Notes on a minibinder for a bacterial transcriptional repressor

The target was a transcriptional repressor from Bacteria, possibly one domain of a longer protein.

Target sequence: MQKNLLWYREILSRNNIKNTKQKEKILLELMQSSSHLMAEEIYQRVKNDKIGIATVYRSLKLFERLGIVKEIPMDGVKYYELKIYSKKPLHIHFKCSNCNVIIDIDDADINLDYIKLNQKVEMKRELEVNDVNITLLGLCKKCKEDLHGKTN

Starting binder, 94 residues: MPEEILEEFKKLIEEMDKEGKVSIWSALALIYEAALSVEATKEIAEKLKIIGDKIIEIFEIAEREDPKDYERQKELMKEAYELYKEYVEELKKQ

Co-folded model of the target and the binder:
């Protein structure tokens, strides 16, 4: 936990950006959540600290530009997560289209296939792949069972 | 094959010494192949995955052309090599 805060402050310092209490509170909500948050969800968590929605958006834009936060579009909605905890390229994001749960898929054998895919792309097309994002849409186990039934 | 993975570590580290950088995907593939190959030796597999996470952090945080970041990646790959080498040596005692 403290490593992420020191790392964040180091990035701001290198870029000559003043760290404010407002920016730090927004970051802490992402750190505490361990989940993917929309800008509006972050706002609801910080509004009692008199932080406006516009400040939340500006801070998230800044954090994305600096590589602190990743913006993840899933099914037409933008979610935000800390880049360290995204474990890029180590996980796939899954969103259930029925209940909107977000699942991070990071099994070692699945990640090896994911890594090999990118290695193959670089080799066969002579490319340098510097960023990846795989998002899957479907039904989680619970919703699949509810909609398709457990029997039959 | 444990010996083949160990040789791939050597070749990758030699390439890093010679050229200064390698594809992140090649480094990560080797770490994950090694971690998956150690079967029920979960302690070594967990240590290898932690090294992989540190390599990912360097690439997500740092500027890509900073020589200090490439040196850190090489140190991490050498650490992974030594862990896997110990595993291979223990297999030979059986």

Everything below is computed: the structures are models, and each verdict comes from a prediction of the interface, not from a binding assay.

Round 1 paired the mutations S26E and R64K, both on the binder. S26, on the second helix, hydrogen-bonded to target Q119; R64, on the third helix, had no lasting contact with the target. Predicted affinity was lower for the double mutant, so the parent stayed. The model did not place either new side chain with confidence, so no new contacts could be read. Glutamate is longer than serine and charged, which may have suited the spot beside Q119 poorly, but this pair could not separate the two changes.

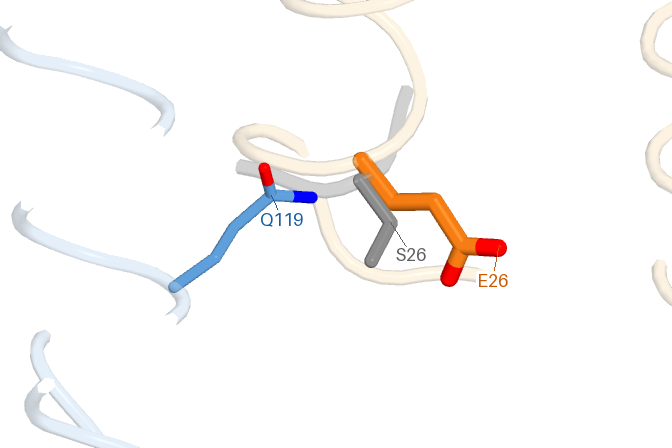
Binder S26E beside target Q119, with the old side chain in gray, the new one in orange and the target in blue. Here and below, any dashes link polar atoms that lie close in one sampled model; the text counts only contacts that most of the models share.

Round 2 tried E33T with E60R. On the second helix, E33 lay against target L112 and formed a salt bridge with K116; on the third, E60 rested on K83. The prediction put the variant level with the parent, which was kept. The binder sat in a different pose. T33 touched A108, N111 and L112 but had no charge to offer K116, while R60 hydrogen-bonded to N4 and lay against W7 and Y85. The new contacts may have offset the lost salt bridge, though the shifted pose makes that tentative.

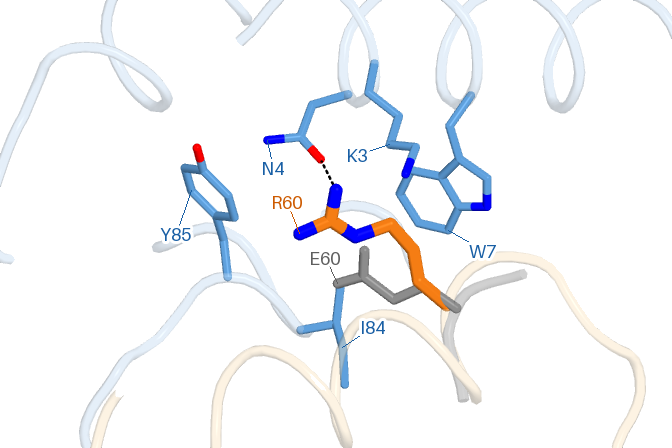
Binder E60R near target K3, N4, W7, I84 and Y85, with the old binder laid onto the new pose.

Round 3 combined W25L and E57L. W25, on the second helix, was in contact with target I115, N118, Q119, E122, V129 and V132, and hydrogen-bonded to E122 and to the backbone of V129. E57, on the third helix, only grazed I84. The variant came out far behind in the prediction, and the parent was retained. Neither leucine was confidently placed. Leucine is smaller than tryptophan and cannot hydrogen-bond through its side chain, a likely handicap at position 25, but E57L may have contributed.

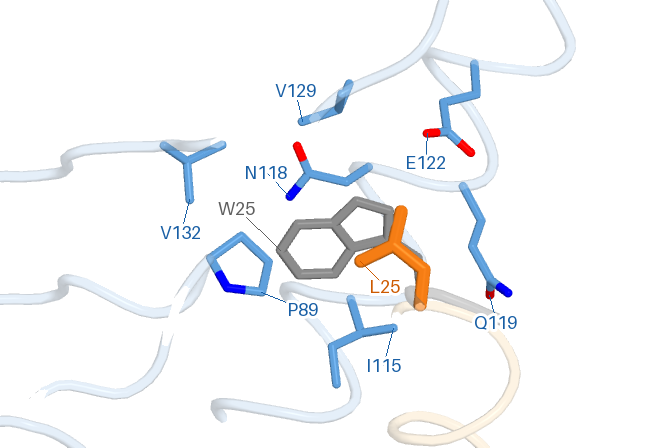
Binder W25L near target P89, I115, N118, Q119, E122, V129 and V132.

Round 4 tested S26E alone, again replacing the serine that hydrogen-bonded to target Q119. It ranked lower than the parent, which remained in place. This time the pose was readable: E26 made only a marginal contact with Q119 and the hydrogen bond was gone, although W25 gained a contact with L90. Losing that polar link to a bulkier, charged side chain probably cost more than the extra contact returned. S26E was thus enough by itself to lower predicted binding.

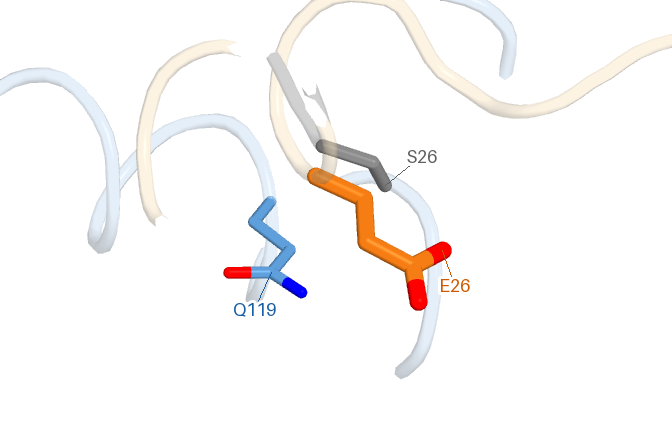
Binder S26E beside target Q119, tested as a single mutation.

Round 5 joined W25F to I56L. W25 still had its broad contact with the target's I115 to E122 stretch and with V129 and V132, plus its two hydrogen bonds; I56, on the third helix, lay against P89 and L90. The pair was predicted to diminish binding, so the parent was unchanged. Neither replacement had a confident position. Phenylalanine keeps an aromatic ring but is smaller than tryptophan and lacks its polar NH group, which may explain part of the loss; the share due to I56L is unknown.

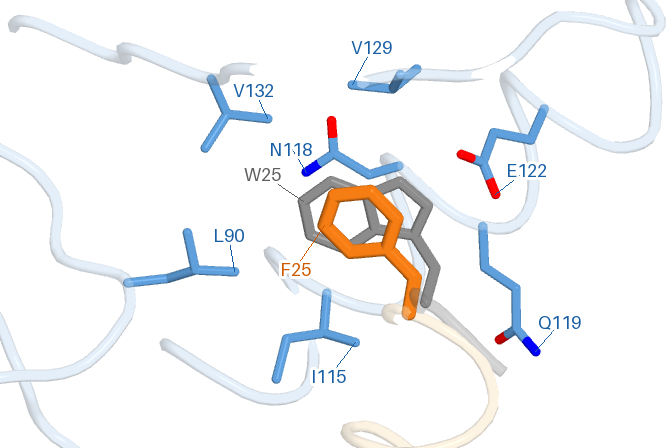
Binder W25F near target L90, I115, N118, Q119, E122, V129 and V132.

Round 6 brought K49L and R64N, both on the third helix. Neither K49 nor R64 had a steady contact with the target. Predicted affinity was higher, and the double mutant became the new parent. L49 and N64 did not touch the target steadily either. The visible gain was elsewhere: binder K68 formed a salt bridge with E128 and a hydrogen bond to N130. Those contacts may have helped, but nothing shows how the mutations led to them, or which mutation mattered.

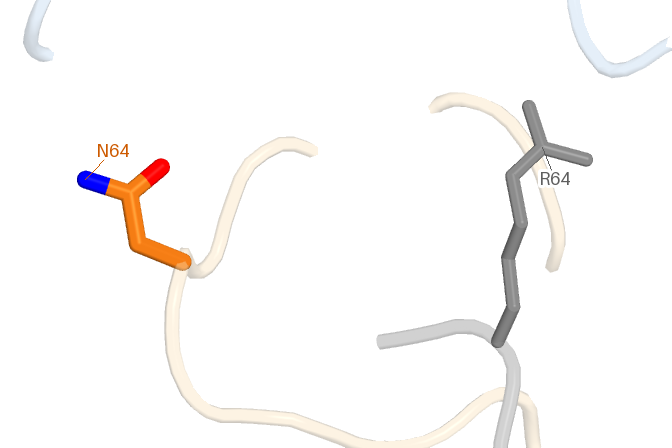
Binder R64N, with the old binder laid onto the new pose and no target residue close enough to be drawn.

Round 7 changed K54 to glutamate (K54E) on the third helix, where the lysine had no steady target contact. The variant was predicted to bind about as well as the parent, and was not carried forward. E54 found no partner on the target. I61 now touched W7, while K68 lost its links to E128 and N130. These shifts may have roughly cancelled.

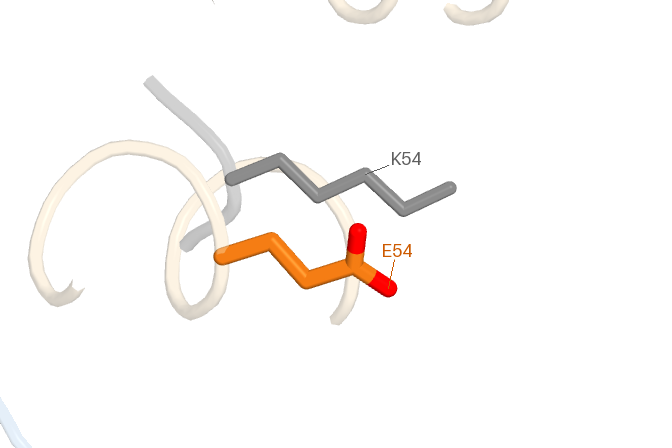
Binder K54E, with no target residue close enough to be drawn.

Round 8 tried I61V on the third helix and E82K on the fourth. In the parent, neither I61 nor E82 held a steady contact with the target. No real change in predicted affinity followed, and the parent stayed. V61 and K82 were equally without steady contacts, which fits the flat result.

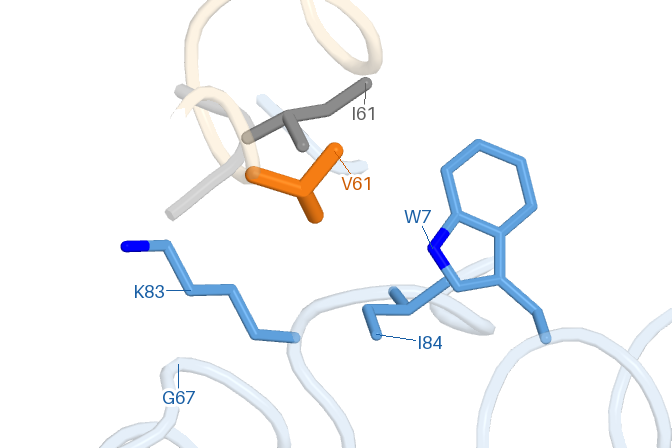
Binder I61V in the neighborhood of target W7, G67, K83 and I84.

Round 9 was Y32N. On the second helix, Y32 lay against target A108, N111, L112 and I115. The variant ranked far lower, so the parent was kept. N32 had no confident placement. Asparagine is small and polar and has no aromatic ring, so it probably could not replace tyrosine's broad contact with this partly greasy surface. As the only change made, Y32N accounts for the whole predicted drop.

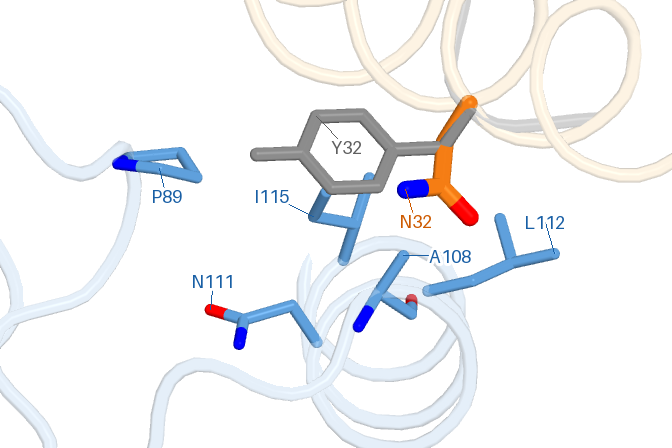
Binder Y32N near target P89, A108, N111, L112 and I115, with the variant laid onto the earlier pose.

Round 10 put S26L and A29Y together on the second helix. S26 hydrogen-bonded to target Q119, and A29 came only lightly against L112, I115 and Q119. Predicted binding fell a long way, and the parent was unchanged. Neither new side chain was confidently positioned. Leucine cannot make serine's hydrogen bond, and tyrosine is much larger than alanine, so lost polarity and crowding are both plausible causes; the pair does not divide the blame.

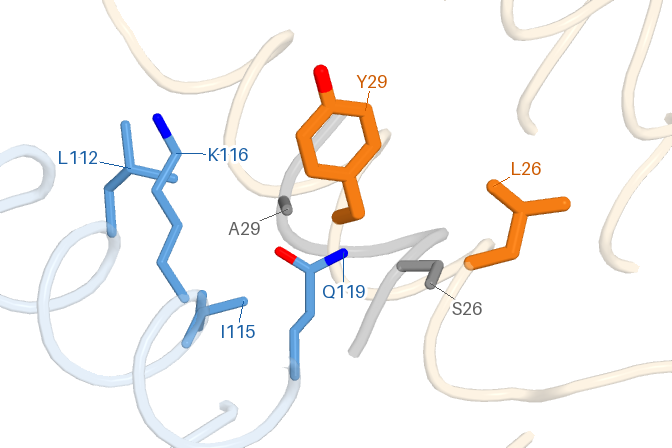
Binder S26L and A29Y near target L112, I115, K116 and Q119, with the variant laid onto the earlier pose.

Round 11 combined W25F with L36R, also on the second helix. W25 touched target L90, I115, N118, Q119, E122, V129 and V132 and hydrogen-bonded to the backbone of V129; L36 lay against A108, D109 and L112. The prediction placed this variant far below the parent, which stayed. Neither F25 nor R36 was confidently placed. The smaller ring at 25 and a charge where a greasy leucine had been may both have hurt, but they were not tested apart.

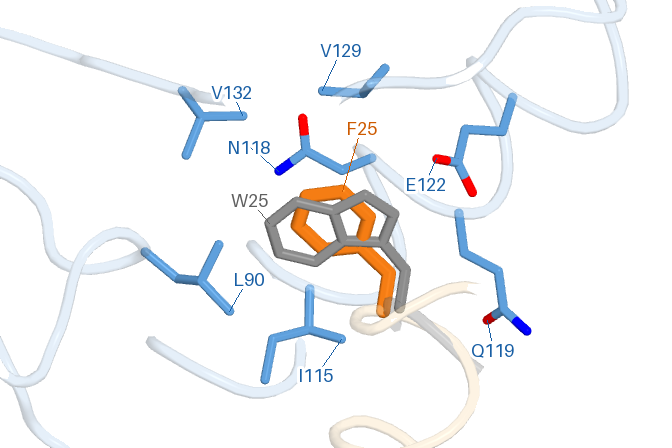
Binder W25F near target L90, I115, N118, Q119, E122, V129 and V132.

Round 12 returned to K54E, now with E60H. K54 had no steady contact, and E60 only skimmed target K83, S86 and P89. The pair came out ahead in the prediction and became the new parent. The pose shifted: H60 lay against K83 and hydrogen-bonded to its backbone, I56 touched L90, E57 touched I84, and K21 formed a salt bridge with E128. K68 lost its contacts with E128 and N130, and E33 its contact with K116. Since K54E alone had been level against the same parent, H60's firmer contact is a plausible source of the gain, though E60H was never tested alone.

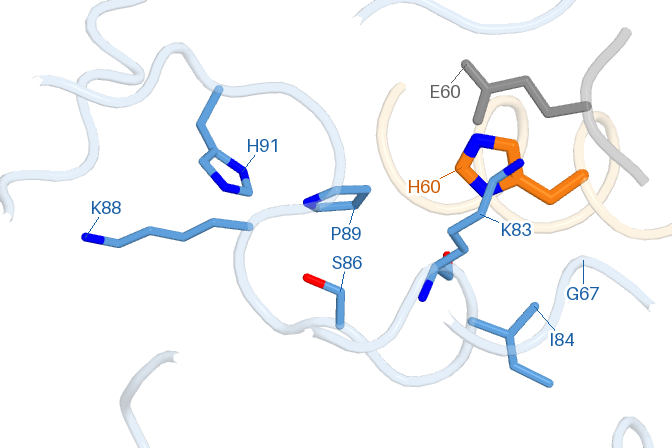
Binder E60H near target G67, K83, I84, S86, K88, P89 and H91.

Round 13 repeated I61V in the new parent, where I61 touched target W7 and I11. Predicted affinity was essentially unchanged, and the parent was kept. V61 still met W7 but not I11, and K21 lost its salt bridge with E128. Valine is only slightly smaller and just as greasy, which may be why so little changed overall.

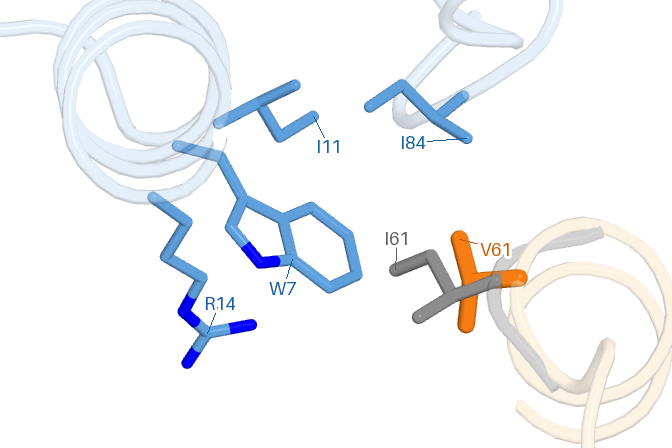
Binder I61V near target W7, I11, R14 and I84.

Round 14 was F59L on the third helix, where F59 lay against target N130. The mutation was predicted to boost binding, and it was carried forward as the new parent. L59 still touched N130. Elsewhere, E54 formed a salt bridge with K3, H60 reached P89, and E57 exchanged I84 for Y85; the salt bridges from K21 to E128 and from D69 to R14 were lost. With gains and losses on both sides, the contacts do not clearly explain the improvement.

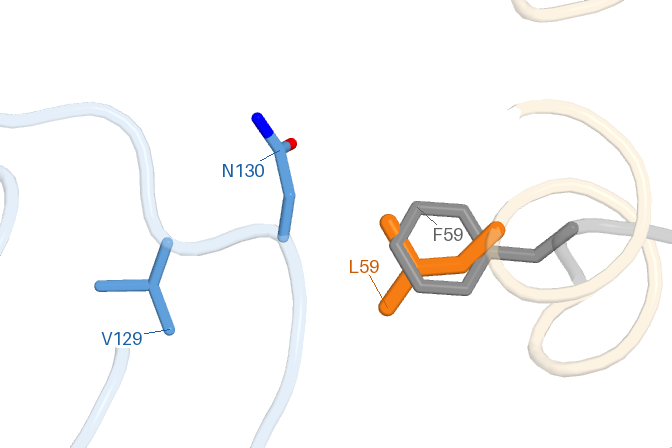
Binder F59L near target V129 and N130.

Round 15 paired E19K, on the first helix, with N64K, on the third. E19 had no steady contact. N64 now lay against target I11 and G67 and hydrogen-bonded to the backbone of G67. The variant ranked below the parent, which was retained. K64 had no steady contact, and the salt bridges from E63 to K83 and from D66 to R14 disappeared, despite new contacts from E33, E57 and I61. The longer, charged lysine probably did not suit asparagine's place, but E19K was present too.

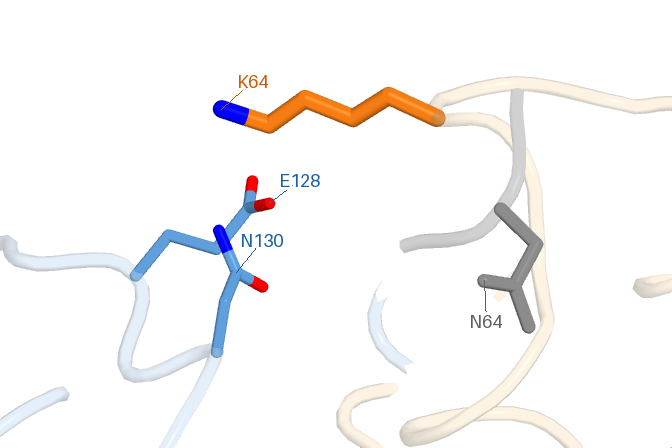
Binder N64K near target E128 and N130, with the old binder laid onto the new pose.

Round 16 was I61W. I61 was touching target W7 and Y85. Predicted affinity was lower, and the parent stayed. W61 itself touched more of the target, meeting W7, I11, I84 and Y85, but E54 lost its salt bridge with K3, E57 its contact with Y85, and N64 its contact with G67. The larger side chain may have gained its own contacts at its neighbors' expense.

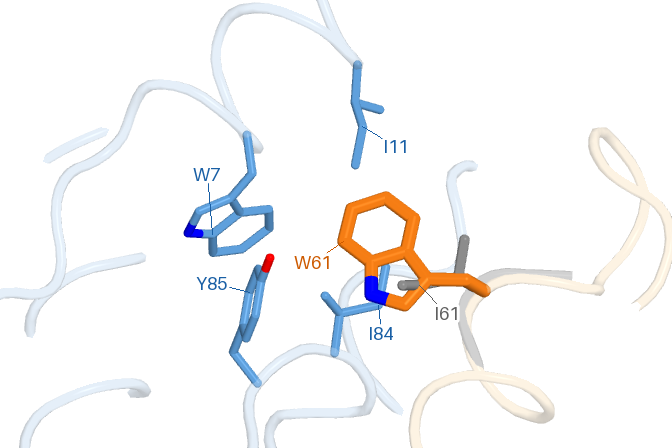
Binder I61W near target W7, I11, I84 and Y85.

Round 17 joined A29S to K68R. A29 lightly touched target L112, I115 and Q119; K68, in a loop, held a salt bridge with E128 and a hydrogen bond to N130. The pair was predicted to weaken binding, so the parent was unchanged. S29 hydrogen-bonded to K116, but R68 kept no steady contact, and the E54–K3 and D66–R14 salt bridges were lost. Arginine has lysine's charge but a different size and shape, so charge alone was apparently not enough at 68; the role of A29S is unresolved.

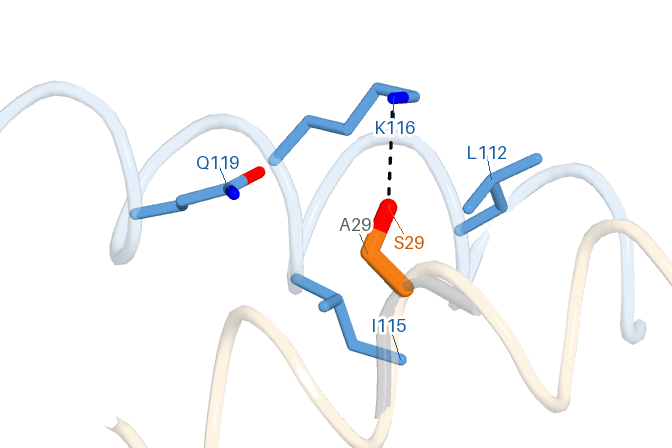
Binder A29S near target L112, I115, K116 and Q119.

The best design overall was therefore the one from round 14, carrying K49L, K54E, F59L, E60H and R64N. Its predicted affinity was far higher than that of the starting binder.

Final binder: MPEEILEEFKKLIEEMDKEGKVSIWSALALIYEAALSVEATKEIAEKLLIIGDEIIEILHIAENEDPKDYERQKELMKEAYELYKEYVEELKKQ

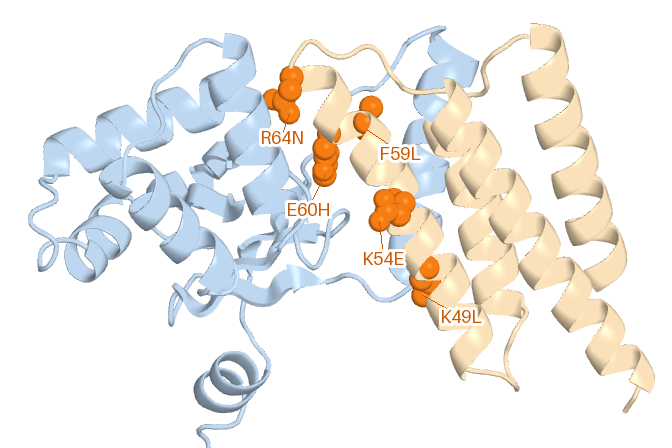
The whole final complex, with the target in pale blue, the binder in pale orange and the changed side chains as orange spheres.

Taken together, the predictions favor a binder whose second helix presents a large aromatic residue at 25, toward target I115 to E122 and V129 to V132, and tyrosine at 32, toward A108 to I115. Y32N alone was very costly; every replacement of W25 also fell behind, though always with a companion mutation. Position 26 favors a small polar residue that can hydrogen-bond to Q119: glutamate alone lowered the prediction, and leucine did so in a pair. Leucine at 36 suits the greasy patch around A108 and L112, while the arginine tried there came with a large loss alongside W25F.

On the third helix, the predictions favor leucine at 59 and a medium-sized greasy residue at 61, where valine matched isoleucine but tryptophan did not. Histidine at 60 suits the K83 and P89 area, with the caution that it arrived with K54E. Asparagine at 64 and lysine at 68 look worth keeping for their links to G67 and to E128 and N130, but the evidence there comes only from paired mutations. The main things to avoid are shrinking the aromatic anchors, placing a negative charge at 26, and adding bulk at 61 that disturbs neighboring contacts.